# Reading a Nanobody Interface, One Mutation at a Time

The surface in question was a mostly greasy patch with charges at its rim. On the target, UPF0102 protein HY280_03645 from a Nitrospinota bacterium, a helix supplied Pro78, Ile81, Arg82 and Arg85. Neighboring strands added Val106, Thr108, Glu119, Leu120 and Ile121. Loops completed the patch with Leu73, Ala75, Val76 and Thr77 on one side, and Thr122, Asn123, Ala124 and Phe125 at the end of the chain shown.

Target sequence: MFEFLKKFKQKALVYGKSSEKTAEKYLRKKGYKIVETNYRCKKGEIDIIALHKKYLVFCEVKARRNQTYGSALEAVTPSKIRKIRLTAEDYLLKKNLKDADCRFDVLTIDETPDGTRMELITNAF

The binder was a nanobody, a single antibody domain that makes contact mainly through three loops, CDR1 to CDR3. Its residues are numbered sequentially along the chain shown.

Starting nanobody: QVQLVESGGGLVQAGGSLRLSCAASGFTSSPYYQAWYRQAPGKEREWVAAIDIIDGSLKYADSVKGRFTISRDNAKNTVYLQMNSLKPEDTAVYYCYVFADGFYWGQGTQVTVSA

In silico complex, binder last:
Amino acid sequence: MFEFLKKFKQKALVYGKSSEKTAEKYLRKKGYKIVETNYRCKKGEIDIIALHKKYLVFCEVKARRNQTYGSALEAVTPSKIRKIRLTAEDYLLKKNLKDADCRFDVLTIDETPDGTRMELITNAF
Amino acid sequence: QVQLVESGGGLVQAGGSLRLSCAASGFTSSPYYQAWYRQAPGKEREWVAAIDIIDGSLKYADSVKGRFTISRDNAKNTVYLQMNSLKPEDTAVYYCYVFADGFYWGQGTQVTVSA
């Protein structure tokens, strides 16, 4: 029982790290400079904070194992969008970056039998 | 089933105008954000204009400011892109994008601006 839960947690952790590494590689190929990952505060969490062109970018990463895979494809709800925006405000304040031009991007990572597909949506919200 | 149907594309001379429409149906919840993107051959898709449905704010890419206007008819659940003073550089497939309970794309409508 306890060992079973450990394997489940370890598998989930490894999957999350792999998806984050894949996202970072992809964004760097697209000219993003990764500043910070997994920023969190009381208001929420942001997966990747990066610089791209003149923008400070807050990027949400959506990893999907199967296109029919349910809500993990966890829709980005209005509540989650609000939390992401509030967390970005917290970051700007804490880092004294209130004058930065900001952008919110989404990167989807779809694991299919044919391989990994990536879609970057700039200005997604 | 969510459907986004673009229309209004076509061939127009430089300096001319076109009005794109995006009719949306099948949503279970109201959209929160709608946008237009475009993709020219051999180039990456680029964001053009957006409307935040909640507060009504409008945003435009620098390349289209002053020439393009995004608007919404809530009764028809339709978003428009009025494109004036068109340039050959505006030639692309234009895609409607809706953020609601997910991310949704239309099939695209071709806009071709001849010199």

Both the structures and the verdicts below were computed, not measured in a laboratory.

In the starting model, the binder's CDR3 residues Phe99 and Phe103 sat against the greasy patch: Phe99 on Val76, Ile81 and Phe125, Phe103 on Val76, Val106 and Ile121. Tyr97, also in CDR3, covered Ile121 and Ala124 and hydrogen-bonded to the backbone of Ala124. In CDR1, Tyr32 rested on Pro78, while Tyr33 lay against Ala124 and Phe125 and hydrogen-bonded to the backbone of Asn123. Asp52 in CDR2 formed a salt bridge with target Arg85. Framework residues Tyr37, Arg45, Trp47 and Trp105 held the Glu119, Ile121 and Asn123 side, with salt bridges from Glu44 to Lys30 and Asp62 to Lys54 farther out.

Each design below was compared with the reference, meaning the best version so far.

## Design 1: Tyr32→Leu / Tyr97→Arg

This design changed one residue in CDR1 and one in CDR3. The pair was predicted to be very harmful, so the reference stayed as it was. Tyr32 had touched Pro78, and Tyr97 had covered Ile121 and Ala124 while hydrogen-bonding to the latter's backbone. Neither replacement was placed with confidence. A charged Arg probably suited the greasy Ile121 and Ala124 poorly, but the pair leaves the blame unassigned.

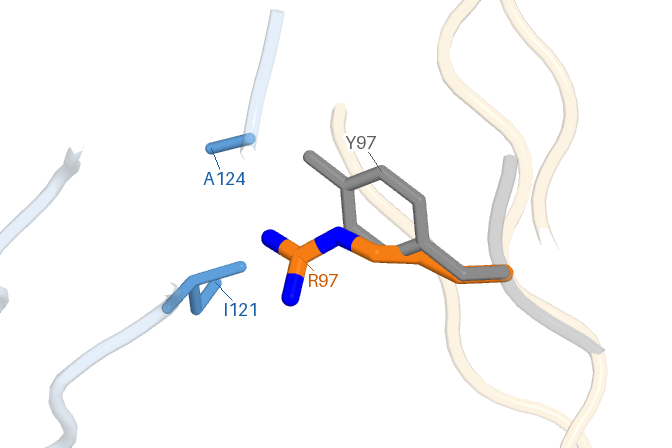
Tyr97→Arg laid onto the earlier design's pose, with target residues Ile121 and Ala124; the old side chain is gray, the new one orange and the target blue. Here and below, any dashes link polar atoms that lie close in one sampled model; the description keeps to bonds found in a majority of the models.

## Design 2: Tyr33→Asn

Here the mutation fell in CDR1, beside the end of the target chain. It was predicted to be very harmful, and Tyr33 was kept. Tyr33 had lain against Ala124 and Phe125 and hydrogen-bonded to the backbone of Asn123. Asn33 made a hydrogen bond to the backbone of Ala124 instead, but lost the packing. The likely reason is size: Asn has no ring to cover Phe125.

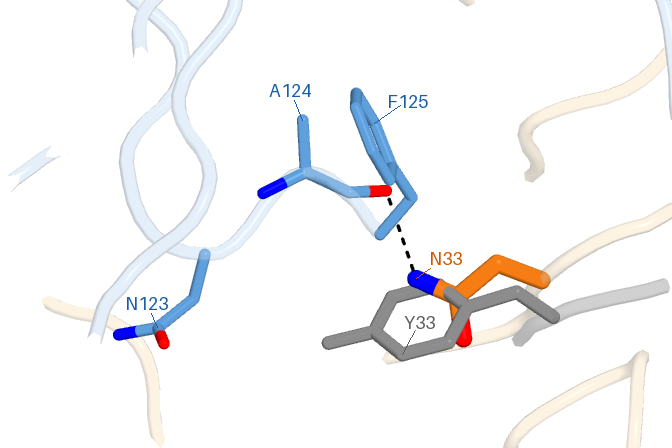
Tyr33→Asn beside target residues Asn123, Ala124 and Phe125.

## Design 3: Tyr33→Phe / Phe103→Tyr

These two mutations moved a hydroxyl group from CDR1 to CDR3. Together they were predicted to be very harmful, and the reference was unchanged. Phe33 still covered Ala124 and Phe125 but lost the hydrogen bond to Asn123. Tyr103 gave up Val76 and Val106, kept Ile121 and gained Leu73. The added polar group may have fitted poorly among greasy neighbors, though the design could not separate the two effects.

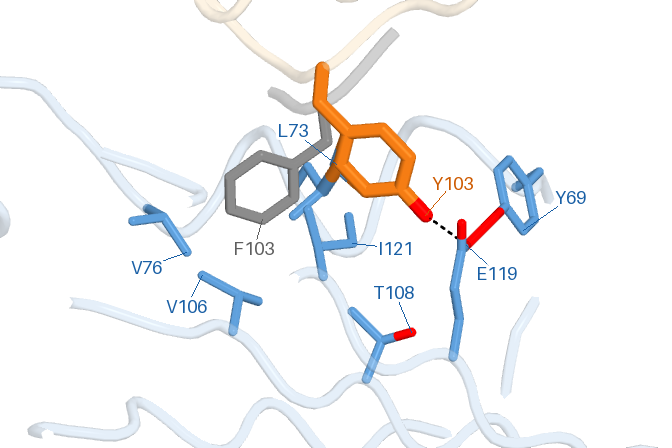
Phe103→Tyr among target residues Leu73, Val76, Val106 and Ile121, with Tyr69, Thr108 and Glu119 nearby.

## Design 4: Tyr33→His

Position 33 changed again, this time to a smaller, still aromatic ring. The mutation was predicted to be harmful, and Tyr33 remained. His33 kept its contact with Phe125 but lost Ala124 and the hydrogen bond to Asn123. Elsewhere, the binder's Trp105 lost its hydrogen bond to Glu119. The smaller ring probably covered less of the chain end.

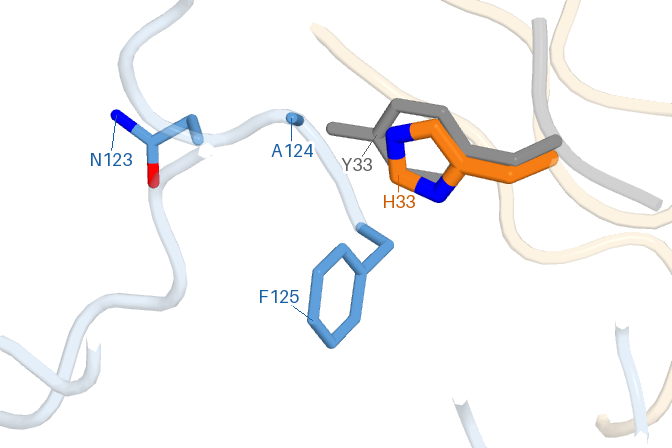
Tyr33→His beside target residues Asn123, Ala124 and Phe125.

## Design 5: Phe99→Glu / Asp101→Tyr

Both mutations were in CDR3. The combination was predicted to be very harmful and was not carried forward. Phe99 had been buried against Val76, Ile81 and Phe125, whereas Asp101 had only grazed Ala75. Neither new side chain was placed confidently. A negative charge in that greasy pocket is the likelier problem, although the effect of Tyr101 was never isolated.

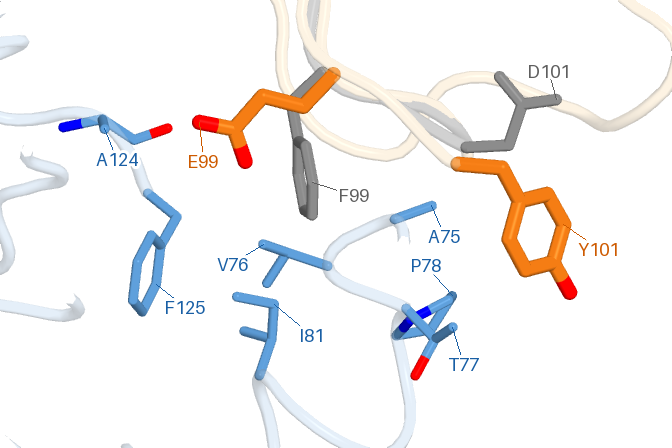
Phe99→Glu and Asp101→Tyr laid onto the earlier design's pose, near target residues Ala75, Val76, Ile81 and Phe125.

## Design 6: Tyr32→Leu / Phe103→Leu

This design put Leu at one CDR1 and one CDR3 position. The pair was predicted to be helpful, so Leu32 and Leu103 both entered the reference. Leu32 still rested on Pro78, a contact that needs no aromatic ring. Leu103 touched Val106, Thr108 and Ile121 only lightly, less than Phe103 had, while the unchanged Tyr33 gained contact with Asn123. The contacts do not clearly explain the gain, nor show which mutation brought it.

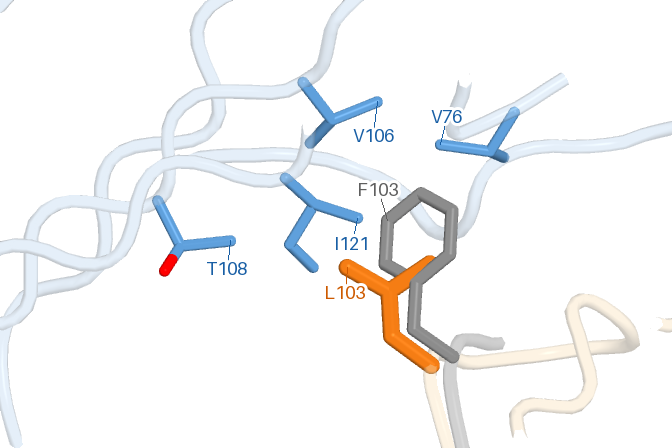
Phe103→Leu near target residues Val76, Val106, Thr108 and Ile121.

## Design 7: Tyr33→Leu

Against the new reference, Tyr33 was exchanged for a greasy side chain without a ring. The change was predicted to be harmful, and Tyr33 stayed. Tyr33 had touched Asn123, Ala124 and Phe125 and hydrogen-bonded to the backbone of Asn123. Leu33 reached only Phe125. Leu is smaller than Tyr and has no polar group, which plausibly accounts for both losses.

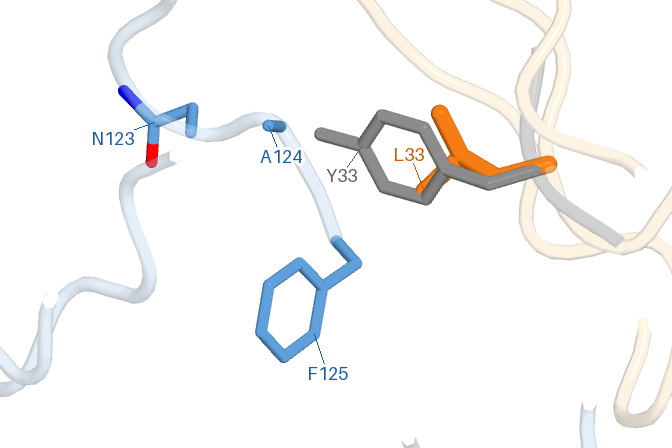
Tyr33→Leu beside target residues Asn123, Ala124 and Phe125.

## Design 8: Leu32→Ile / Ile53→Arg

One mutation swapped similar greasy side chains in CDR1; the other put a positive charge in CDR2. Together they were predicted to be helpful, and the reference took up Ile32 and Arg53. Ile32 rested on Pro78 just as Leu32 had. Neither Ile53 nor Arg53 held a steady contact with the target. The listed contacts therefore give no reason for the improvement, and the credit cannot be divided.

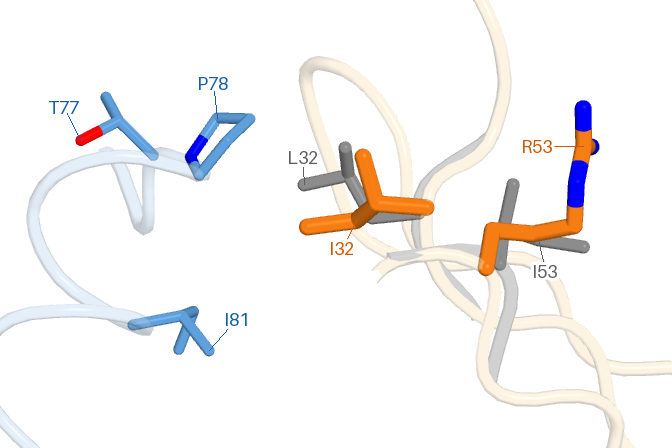
Leu32→Ile and Ile53→Arg, with target residues Thr77, Pro78 and Ile81.

## Design 9: Asp52→Tyr

The mutated residue was the CDR2 acid facing target Arg85. Its replacement was predicted to be harmful, so Asp52 was retained. Asp52 had formed a salt bridge with Arg85. Tyr52 hydrogen-bonded to Arg85 and to the backbone of Phe125, and also packed against Phe125; the binder's Phe99 gained Thr77. Even with more contacts, the neutral Tyr could not replace the charge pairing, which may be what counted.

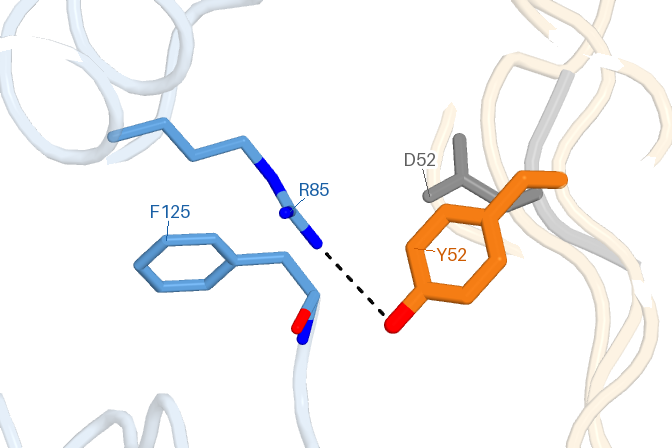
Asp52→Tyr beside target residues Arg85 and Phe125.

## Design 10: Tyr97→Ser / Phe99→Asp

Two CDR3 residues changed together. The prediction was very harmful, and both original residues were kept. Tyr97 had covered Ile121 and Ala124 and bonded to the backbone of Ala124, while Phe99 had filled the space by Val76, Ile81 and Phe125. The model gave neither Ser97 nor Asp99 a reliable position. Together they swapped two large rings for a small polar group and a charge, a poor match for a greasy surface.

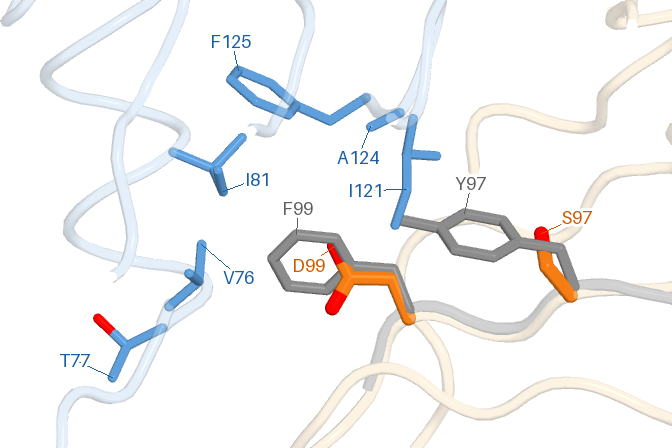
Tyr97→Ser and Phe99→Asp laid onto the earlier design's pose, near target residues Val76, Ile81, Ile121, Ala124 and Phe125.

## Design 11: Tyr33→Phe

This mutation removed only the hydroxyl group of Tyr33. It was predicted to be harmful, and the reference kept Tyr33. Phe33 still packed against Ala124 and Phe125, but the hydrogen bond to the backbone of Asn123 was gone. With the ring contacts unchanged, the lost polar group is the most plausible cause.

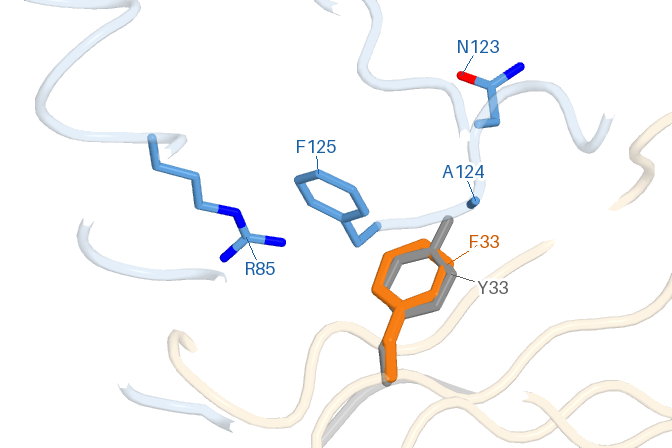
Tyr33→Phe near target residues Arg85, Asn123, Ala124 and Phe125.

## Design 12: Tyr33→Asn / Asp52→Arg

This design altered CDR1 and CDR2 at once. The pair was predicted to be very harmful and was dropped. Asn33 hydrogen-bonded to the backbones of Asn123 and Ala124 but lost the packing against Ala124 and Phe125. Arg52 hydrogen-bonded to Asn123, yet its positive charge sat close to that of Arg85, where Asp52 had made a salt bridge. Like charges repel, so this was probably a poor exchange, though Asn33 may have done as much damage.

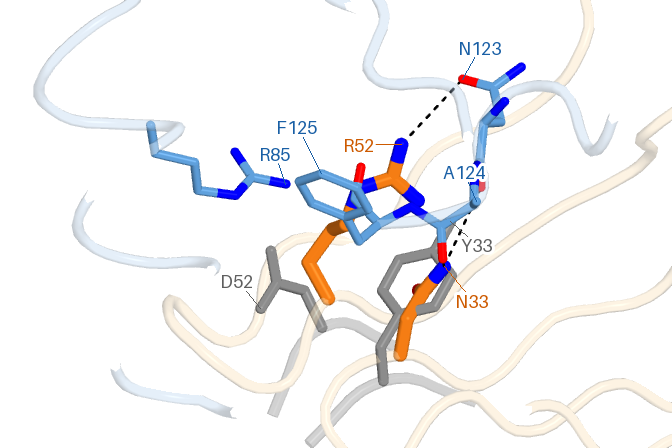
Tyr33→Asn and Asp52→Arg beside target residues Arg85, Asn123, Ala124 and Phe125.

## Design 13: Tyr33→His / Asp52→Tyr

Two substitutions already seen singly were combined here. Together they were predicted to be very harmful, leaving the reference as it was. His33 kept a hydrogen bond to the backbone of Asn123 and its contact with Phe125, but not Ala124. Tyr52 lay against Arg85 and Phe125 without the salt bridge. The loss of negative charge beside Arg85 again offers a reasonable, partial explanation.

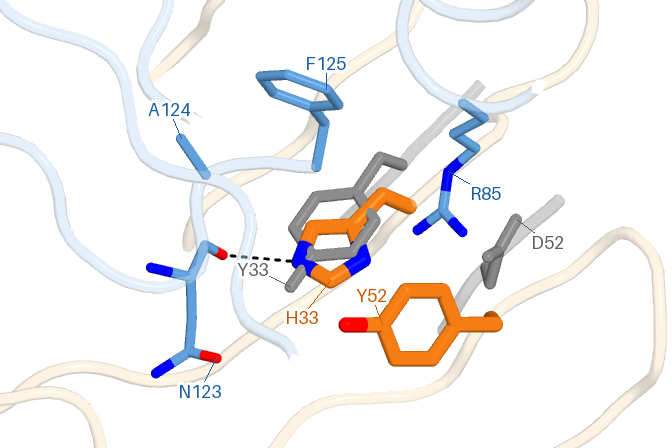
Tyr33→His and Asp52→Tyr beside target residues Arg85, Asn123, Ala124 and Phe125.

## Design 14: Ile32→Leu / Phe99→Glu

The CDR1 mutation was conservative; the CDR3 one replaced a ring with an acid. The prediction for the pair was very harmful, so Ile32 and Phe99 stayed. Ile32 had touched Pro78, and Phe99 had packed on Val76, Ile81 and Phe125. Both new side chains lacked a dependable placement. Because Leu had already been accommodated at position 32, the charge at 99 is the stronger suspect, though not a proven one.

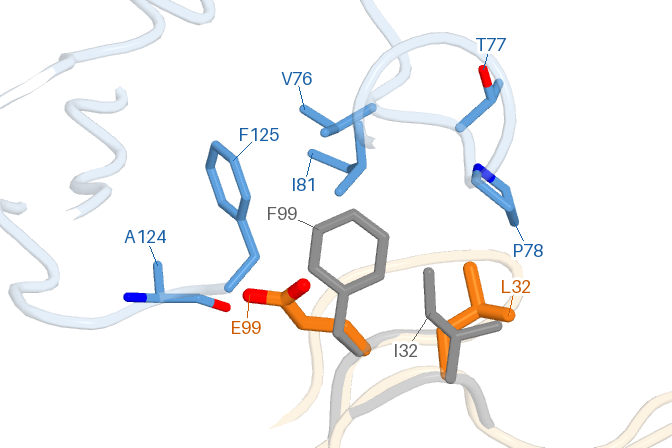
Ile32→Leu and Phe99→Glu laid onto the earlier design's pose, near target residues Val76, Pro78, Ile81 and Phe125.

## Design 15: Ile32→Trp / Tyr33→Arg

Two neighboring CDR1 residues became larger. Together they were predicted to be harmful, and neither was adopted. Trp32 spread over Val76, Pro78 and Ile81, and the binder's Ile54 gained Ile81. Arg33 even preserved the hydrogen bond to Asn123, added one to the backbone of Ala124, and kept its packing on Ala124 and Phe125. It also brought a positive charge close to Arg85, and that repulsion may have outweighed the extra contacts.

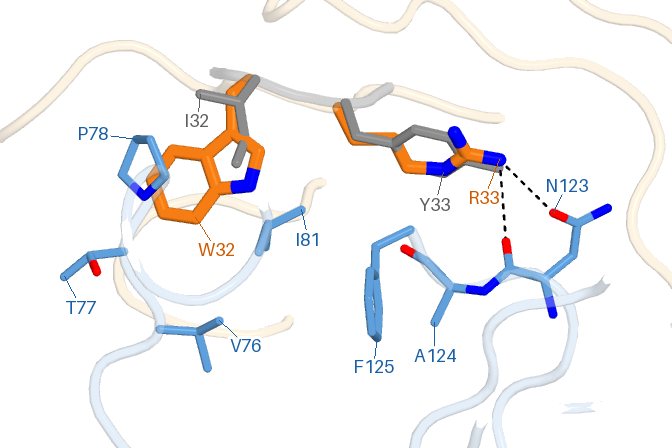
Ile32→Trp and Tyr33→Arg near target residues Val76, Pro78, Ile81, Asn123, Ala124 and Phe125.

## Design 16: Tyr33→Pro / Asp52→Asn

This design removed a ring from CDR1 and a charge from CDR2. The pair was predicted to be very harmful, so Tyr33 and Asp52 were kept. They had served the chain end and Arg85 respectively; neither replacement was positioned with confidence. Pro has no side-chain polar group to hydrogen-bond with Asn123, and neutral Asn cannot form a salt bridge, but their shares of the loss remain unknown.

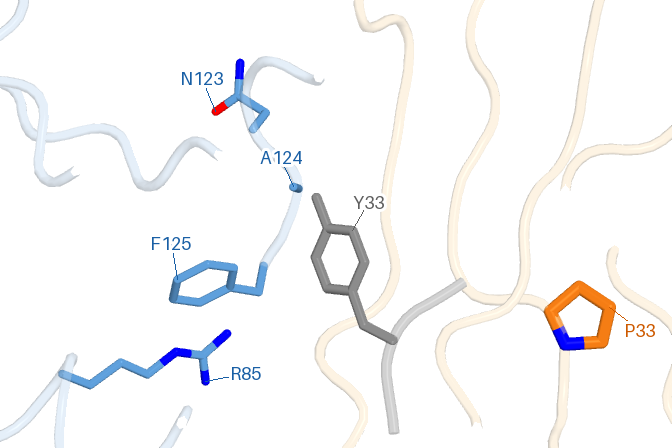
Tyr33→Pro laid onto the earlier design's pose, beside target residues Arg85, Asn123, Ala124 and Phe125.

## Design 17: Phe99→Met

The central CDR3 ring was exchanged for a flexible, greasy chain. This single mutation was predicted to be helpful, and Met99 joined the reference. Met99 kept all the main partners of Phe99: Val76, Ile81 and Phe125. Around it, the binder's Ile32 gained Val76 and Thr77, and Ile54 gained Pro78. Met's flexibility may have let the neighboring side chains settle closer.

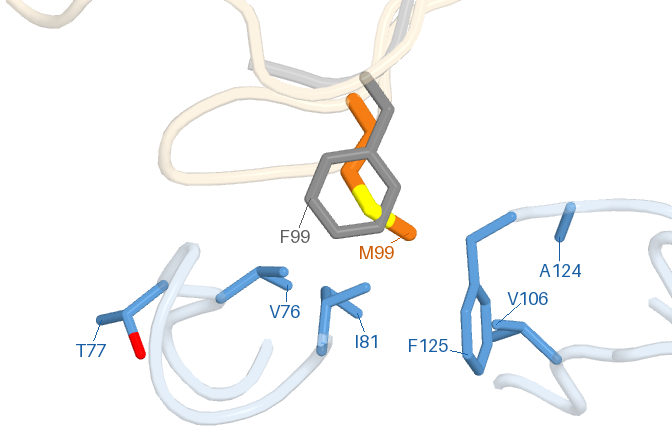
Phe99→Met among target residues Val76, Ile81 and Phe125, with Thr77, Val106 and Ala124 nearby.

## Design 18: Tyr33→His

His33 was tried once more, now alongside Met99. This time it was predicted to be harmless, neither better nor worse, and the reference kept Tyr33. His33 lost the hydrogen bond to Asn123 but packed against both Ala124 and Phe125, whereas in its first trial it had reached only Phe125. That retained packing may explain the milder result.

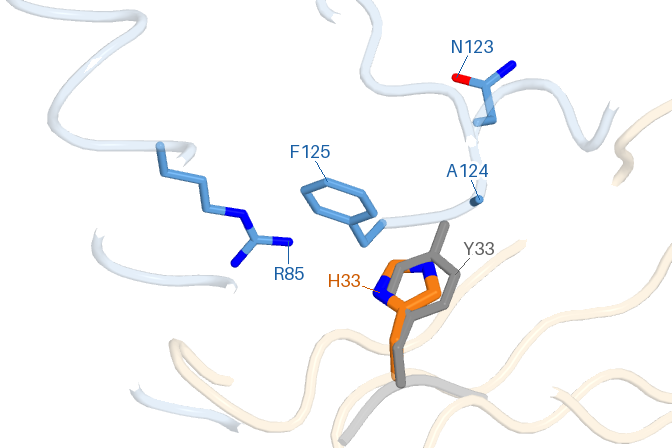
Tyr33→His beside target residues Arg85, Asn123, Ala124 and Phe125.

## The final design

The best design was the reference with Ile32, Arg53, Met99 and Leu103, predicted to be far better than the starting nanobody.

Final nanobody: QVQLVESGGGLVQAGGSLRLSCAASGFTSSPIYQAWYRQAPGKEREWVAAIDRIDGSLKYADSVKGRFTISRDNAKNTVYLQMNSLKPEDTAVYYCYVMADGLYWGQGTQVTVSA

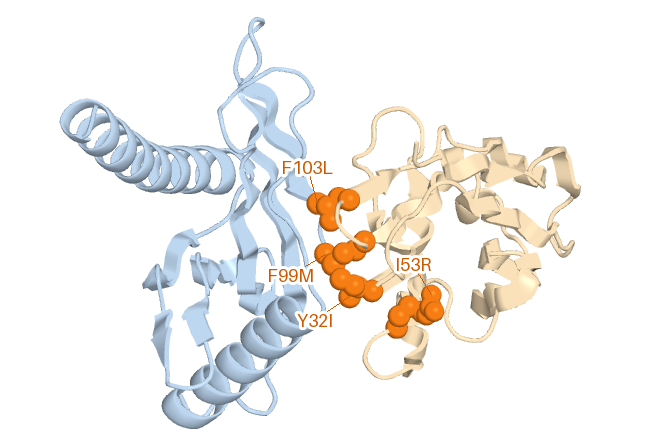
The whole final complex, with the target pale blue, the binder pale orange and the side chains that differ from the start shown as orange spheres.

## What this target wants from a binder

The predictions favored a greasy center with a few well-placed polar contacts. Position 99 wanted an uncharged, greasy side chain against Val76, Ile81 and Phe125: Met did better than Phe, while every design with an acid there fared very badly, always alongside another mutation. Position 32 suited a compact greasy residue such as Ile near Pro78. Leu103 came in with Leu32, and Arg53 with Ile32, so their separate value is uncertain.

Position 33 favored Tyr, which combined a ring over Ala124 and Phe125 with a hydrogen bond to Asn123. His was tolerated only once Met99 was present. Position 52 favored Asp opposite Arg85; Tyr was worse alone, and Arg and Asn failed only in pairs. Tyr97 was best left in place, although its replacements were never tested singly.

Tyr37, Arg45, Trp47 and Trp105 supported the other side of the modelled interface but were never varied. What the predictions advised against was charge in the greasy center, loss of the ring at 33, and added positive charge near Arg85, where the binder's own Lys59 already sat close in the final model.